Shaping a nanobody against a cupin domain

An arginine on a strand of the target offered a binder two kinds of chemistry: a charged tip for hydrogen bonds and a long stem for packing. Around it lay nonpolar strand residues, polar loops and a short charged helix. The target was an (S)-ureidoglycine aminohydrolase cupin domain-containing protein from Oceanospirillales. All structures and binding effects described here were inferred by computation, not observed.

Target sequence: MSSTKIIDFKKSTVSPAVSVVDAERRISGAPEQSLQNIYAAESQKLLSGTWSSEIGKWSVDYSHRHEFCYLVHGHIVLTDEDGEESTFKAGDAFVIPVGFKGSWEVIEPVTKYYVIYNTP

Starting nanobody: EVQLVESGGGLVQAGGSLRLSCVASGITSMDFLLAWYRQPPGNERDWVATILNDSTSYADSVKGRFTVSRDNAKNTLYLQMNSLEPEDTATYYCWDLLRDIWGQGTLVTVSS

This is the structural model for those sequences.
Amino acid sequence: MSSTKIIDFKKSTVSPAVSVVDAERRISGAPEQSLQNIYAAESQKLLSGTWSSEIGKWSVDYSHRHEFCYLVHGHIVLTDEDGEESTFKAGDAFVIPVGFKGSWEVIEPVTKYYVIYNTP
Amino acid sequence: EVQLVESGGGLVQAGGSLRLSCVASGITSMDFLLAWYRQPPGNERDWVATILNDSTSYADSVKGRFTVSRDNAKNTLYLQMNSLEPEDTATYYCWDLLRDIWGQGTLVTVSS
């Protein structure tokens, strides 16, 4: 039986998936986004990796997951359904709990580390 | 509107095969992490298979019998299920990690 090993994001060979935000969700711009899901455990309930986005704004609906985010670079604003804004910059951490609906806005190109707890 | 729609379920004898499809509409790309889950009657949804880019992974219970694949030109995710067992009976769902959306499911019943 081999021992469990640390997963170092810097050494990951996972190729990033790249896409542009879907037109139906765009509020401004057409930001290109990149996702590198590096770790998956607990029958895909626990997911972790990196994500980045160019400048833009789009709608979101977190109906089946909690997400921890740590911003490595960039500047974003999250706005909820009541219009309340939360601003985060590089070095900030936050959680988007299940049930959050609103928008993501990228003011300066952003990179985040994430951990997702998936509640299917 | 972005939607995932599963199809291809049905009744099959043990040892048989089925191919499920999950068609995505309203999206620009299926390049992100996509997965199949299943919900046996009276149970929680269980992970079955994942594809990210060209990398695939499978739950131990289906490894060697199921194959996940996709056709980006058709925005379709597939699950080829071979050597089906009664324990594979479930409603099968597809899931898109980036968008956190699920399909409505397609029922697979494997008779003994």

Numbering runs sequentially along each chain, not by an antibody scheme. In the starting model, binder D100 in CDR3 lay against that arginine, target R65, and hydrogen-bonded to the backbone of target S63 and H64. Binder F32 in CDR1 covered target A17, V18, S19 and L35, while binder R99 formed a salt bridge with target D22. All mutations were in the binder, and each design was made from and compared with the template, the best design so far.

S29H+D31E+L33F+D100S made predicted binding much weaker. The three CDR1 residues had only grazed the target, whereas D100 had held the S63 to R65 segment. No reliable pose emerged, so the new contacts were unknown and no single mutation could be blamed.

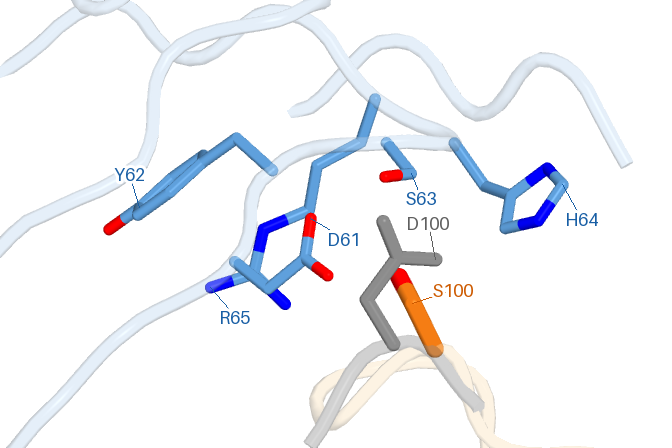
D100S beside target D61 to R65, with the old side chain gray, the new one orange and target residues blue. In every panel, a dashed line is a polar contact in that particular model; the discussion ignores those that don't recur across predictions.

The S29G+S57E+D100N mutations compromised computed affinity and left the pose uncertain. Binder S29 and S57 had been marginal contacts. Asparagine kept the shape of D100 without its charge, which may have mattered beside target R65.

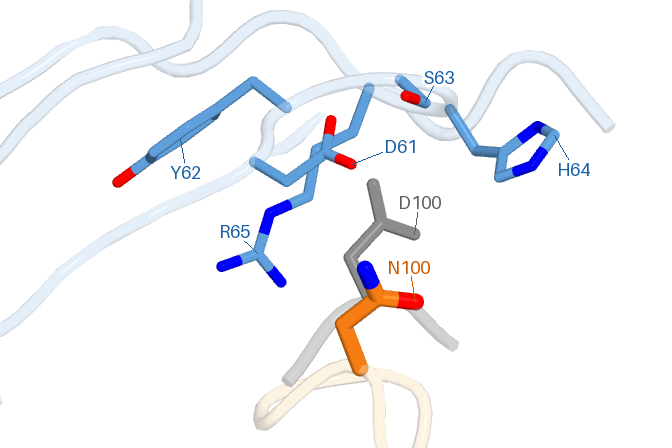
D100N beside target D61 to R65.

The binder with D100S alone was a weaker predicted hit than the template, with no dependable pose. In this setting, the shorter, neutral serine apparently could not replace the aspartate's hold on the target backbone at S63 and H64.

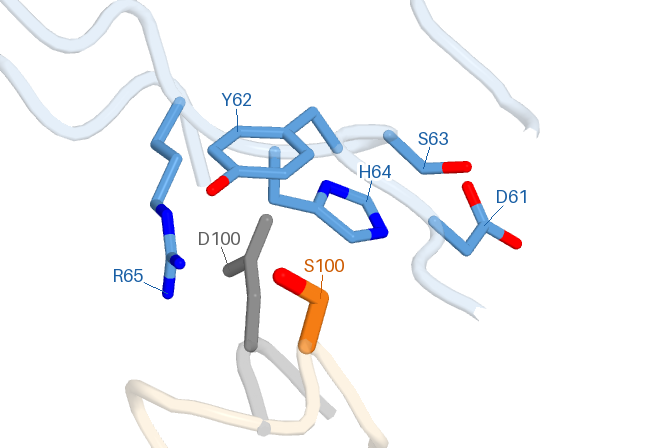
D100S with target S63, H64, R65 and their neighbors.

D31S made modelled binding much weaker, and the complex could not be placed with confidence. Binder D31 had merely brushed target A17, so its contacts did not explain the loss.

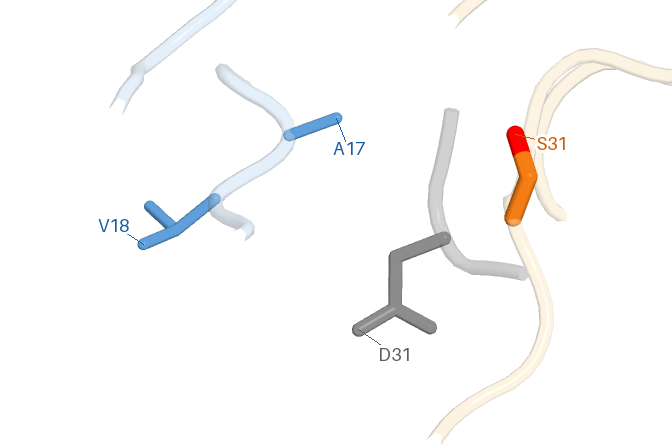
D31S near target A17 and V18.

The T28I+S29R+L98Y mutations lowered expected affinity and gave no settled pose. Binder T28 had hydrogen-bonded to target S19 and the V20 backbone, and isoleucine lacks the hydroxyl for this. The other mutations put larger side chains at lightly touching positions and may have contributed.

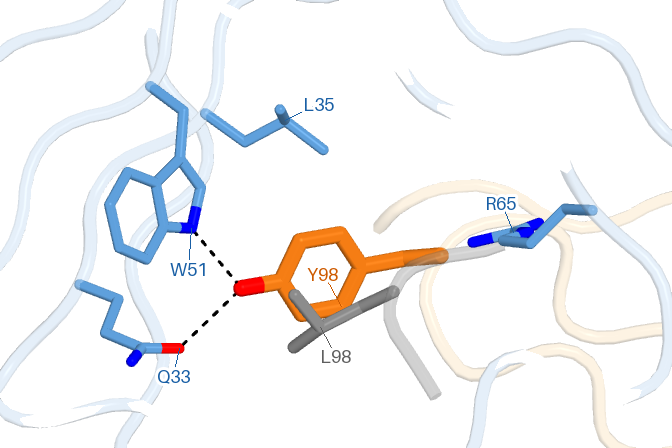
L98Y near target Q33, L35, W51 and R65.

The binder with G26F+T28H+S29Y+F32P was a weaker predicted hit than the template. Three small CDR1 residues became bulky, and proline replaced the ring lying over target A17 to S19. Distortion of the loop was plausible, although no trustworthy pose was available to show it.

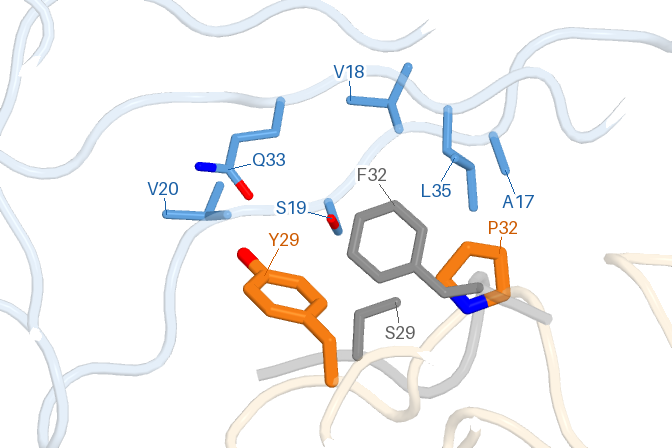
F32P and S29Y near target A17 to V20, Q33 and L35.

T28S+L34M+N53G made computed binding much weaker, leaving the pose unresolved. Serine kept the hydroxyl of T28, and binder L34 had made no steady contact. Glycine removed the side chain of binder N53 in CDR2, which had hydrogen-bonded to the target S15 backbone, but the effects could not be separated.

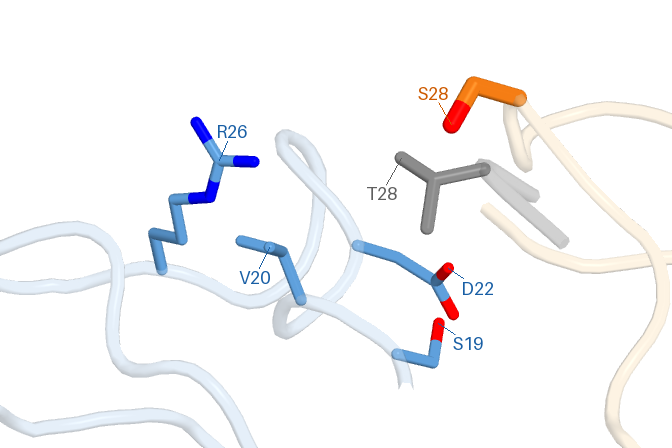
T28S, laid onto the template's pose, near target S19, V20, D22 and R26.

The W95D mutation severely compromised predicted affinity, and no credible pose remained. Binder W95 in CDR3 had packed against target L47 and N118. Aspartate probably suited this spot poorly because it replaced a broad ring with a small charge that is costly to bury.

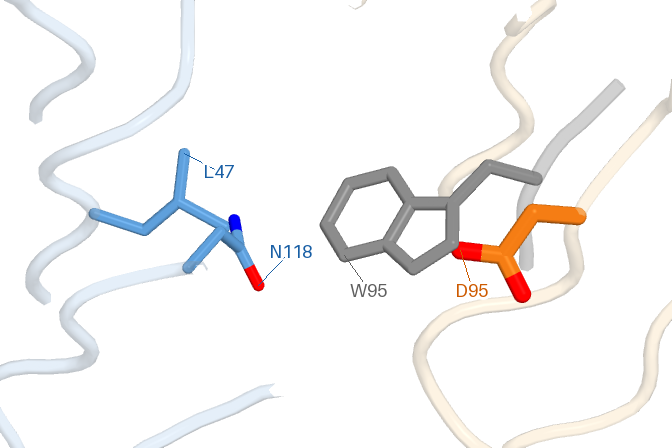
W95D beside target L47 and N118.

The binder with L33W+N53G+S57N+D100S was a far stronger predicted hit and became the template. Whereas binder L33 had barely reached target N37, W33 packed against L35, N37, L47 and I116, a largely nonpolar patch suited to a broad indole ring. Binder S100 hydrogen-bonded to target R65 and the D61 backbone. G53 gave up the bond to target S15, and N57 remained marginal. The pose shifted, bringing binder I27 against target E24 and breaking the bond from binder T28 to target S19. W33 was an attractive explanation, but it was not tested alone. Since D100S by itself had been unfavorable, its effect may have depended on the other mutations.

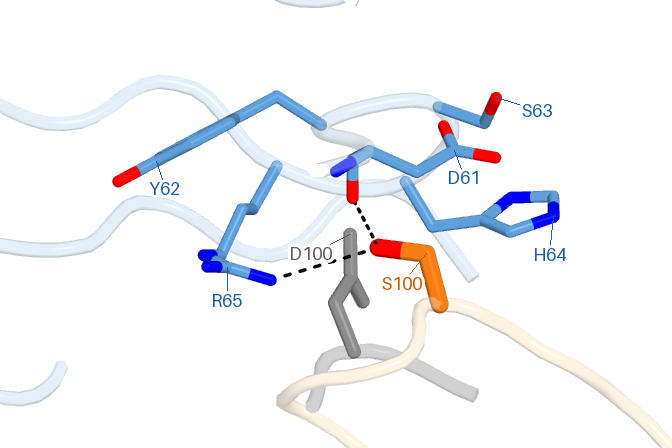
D100S alongside target D61, Y62, S63, H64 and R65.

L52Y+N57Q+R99Q made predicted binding much weaker than that of the new template, with no reliable pose. Binder L52 had packed against target A17 and L35, where tyrosine may have been too large. Glutamine at 99 also removed the charge that had paired with target D22.

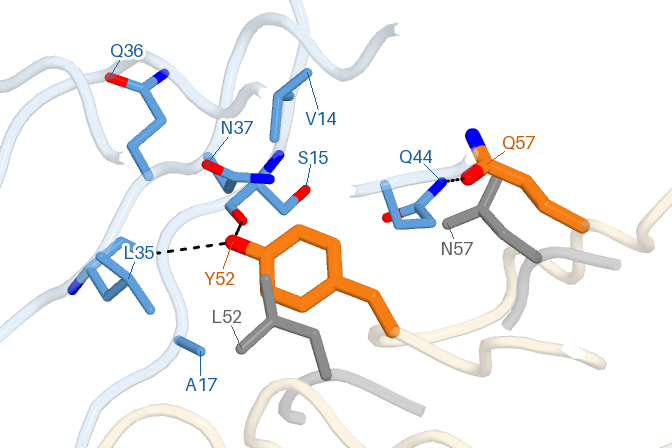
L52Y and N57Q near target A17, L35, N37 and Q44.

The T50Q mutation sharply reduced computed affinity and left the pose in doubt. Binder T50 in CDR2 had only skimmed target Q44. A longer side chain may have crowded the interface, but the contacts gave no clear reason.

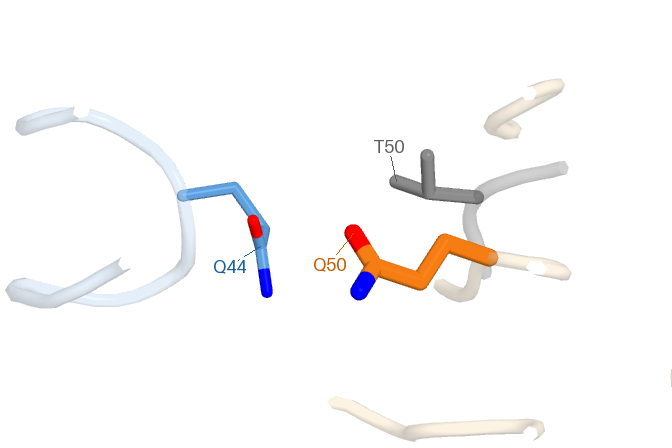
T50Q near target Q44.

The binder with I27T+W95F+S100H was a far weaker modelled hit than the template and could not be positioned reliably. The mutations shrank the side chains resting on target E24 and N118, and put a ring where binder S100 had fitted against target D61, S63 and H64.

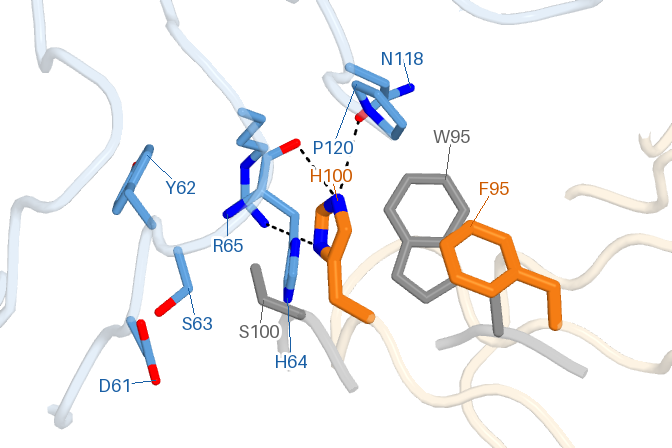
S100H and W95F near target D61 to R65, N118 and P120.

G26L+G53D+S100Y made expected binding much weaker, without a convincing pose. Replacing two glycines may have strained CDR1 and CDR2. Tyrosine at 100, like histidine before it, may also have been too bulky to approach the target backbone as serine had.

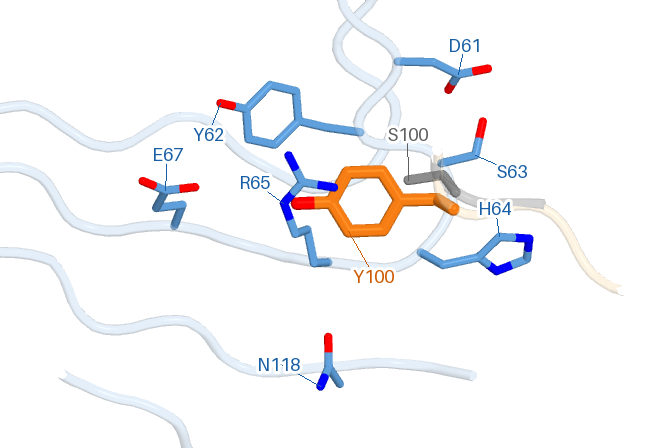
S100Y, laid onto the template's pose, near target D61 to R65, E67 and N118.

The F32H+W33L+T50Q+L97Y mutations badly compromised predicted affinity, and the pose was indeterminate. They removed the indole from the target L35 and L47 patch and altered the residues packed on target A17 and R65. Because T50Q had been damaging alone, little could be concluded about the other three.

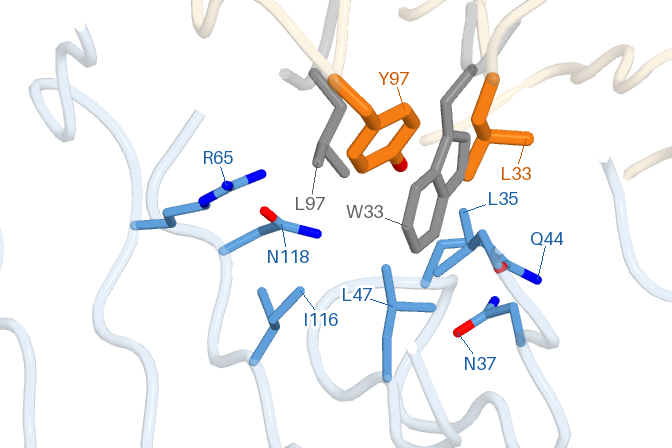
W33L and L97Y near target L35, N37, L47, R65 and I116.

The binder with I27K+T50H+L52F+L98R was a far weaker computed hit than the template and had no settled pose. Binder L98 had lain near target R25 and R65, where another arginine could have been repelled. Positions 50 and 52 were also enlarged again.

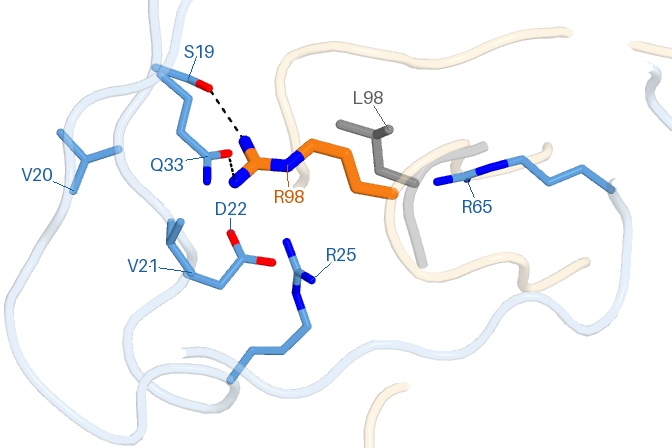
L98R near target D22, R25, Q33 and R65.

G26S+W33F+L98R+S100P made modelled binding much weaker and yielded no dependable pose. Phenylalanine offered the target's nonpolar patch a smaller ring, proline lacked the hydrogen-bonding groups of S100, and L98R again added positive charge. Any of these could have contributed.

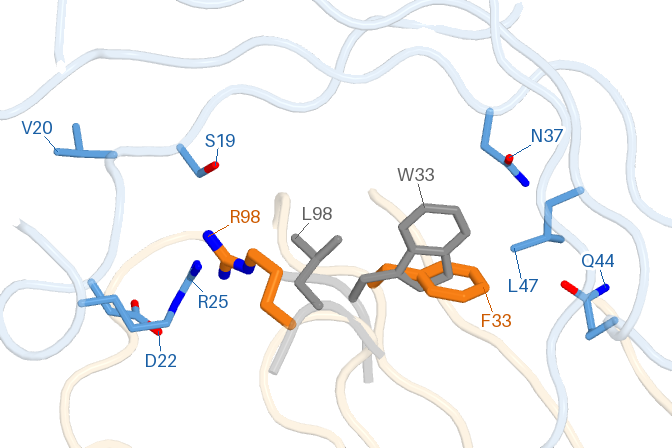
W33F and L98R near target D22, R25, N37 and L47.

The M30L mutation boosted predicted affinity and was carried into the template. Neither residue touched the target steadily, so the effect was probably indirect, perhaps through the shape of CDR1. Binder T28 traded a backbone hydrogen bond with target E24 for bonds with D22, binder V2 packed against E24, and binder D31 moved away from the like charge of D22.

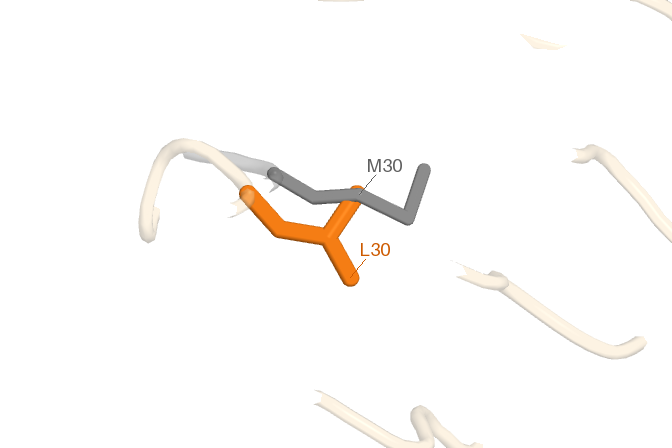
M30L, with no target residue close enough to be drawn.

The binder with T28S+L30F+W33L+S100D was a far weaker predicted hit than the template, and its pose shifted. Binder W33 had covered target L35, N37, L47, Y114 and I116, but L33 packed only on N37. D100 bonded to the target H64 backbone instead of D61 and S63, S28 lost the bonds to target D22, and F30 made no steady contact. The shrunken packing supported a role for W33 without isolating it.

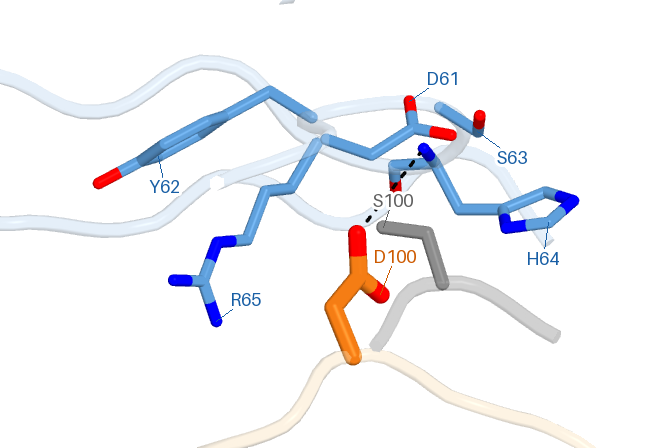
S100D beside target D61 to R65.

F32I+L97F+L98N made computed binding stronger, and all three were kept. Binder I32 still covered target A17, V18 and S19, though no longer L35. Binder F97 lost the backbone hydrogen bond that L97 had made to target R65, but stayed against that arginine and reached I116, plausibly because its flat ring suited both. N98 remained peripheral. Binder R99 gained packing on target D22, while T28 lost its bonds there and D31 moved close again. Credit could not be divided among the mutations.

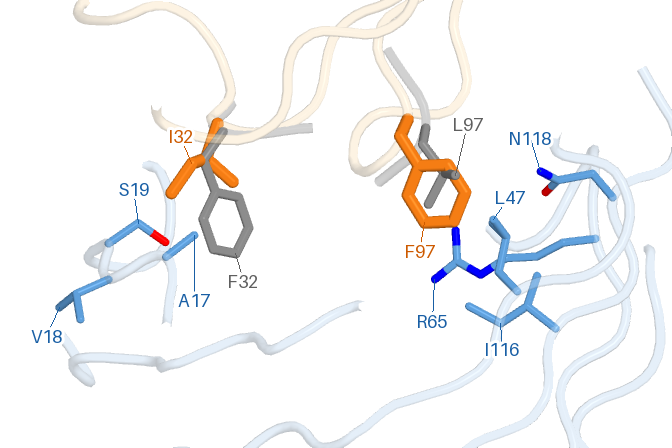
F32I and L97F near target A17 to S19, L47, R65 and I116.

This design was the best overall, with a confidently modelled interface and far stronger predicted binding than the start. It carried M30L+F32I+L33W+N53G+S57N+L97F+L98N+D100S.

Final nanobody: EVQLVESGGGLVQAGGSLRLSCVASGITSLDIWLAWYRQPPGNERDWVATILGDSTNYADSVKGRFTVSRDNAKNTLYLQMNSLEPEDTATYYCWDFNRSIWGQGTLVTVSS

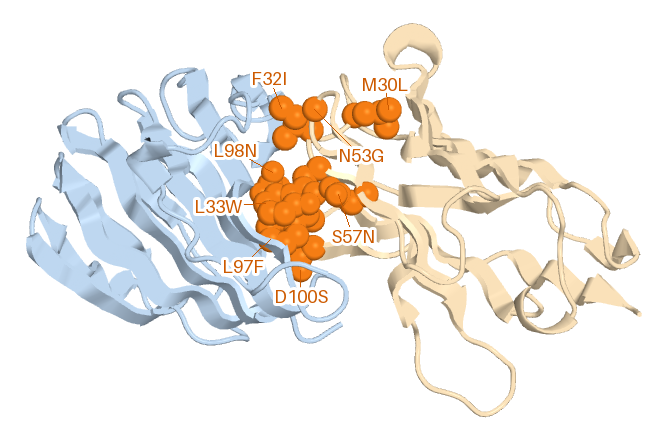
The final complex, with the target pale blue, the binder pale orange and side chains that differ from the start as orange spheres.

The predictions favored broad nonpolar coverage of the target's strands: tryptophan at binder position 33 over target L35, N37 and L47, phenylalanine at 97 against R65 and I116, and aliphatic residues at 32 and 52 around A17. Binder W95 finished against target H64, with framework Y37 and W102 on target P120 and W47 on S43 and Q44. At the polar edges, the best model had R99 paired with target D22 and E24 and, in the company of W33, a small serine at 100 beside target D61. Leucine was preferred to methionine at 30, away from the interface.

The predictions argued against aspartate at binder position 95, glutamine at 50 and serine at 31, each unfavorable alone. Less certainly, because the mutations came in groups, they disfavored smaller residues at 33, rings at 52 or 100, arginine at 98 and loss of the charge at 99.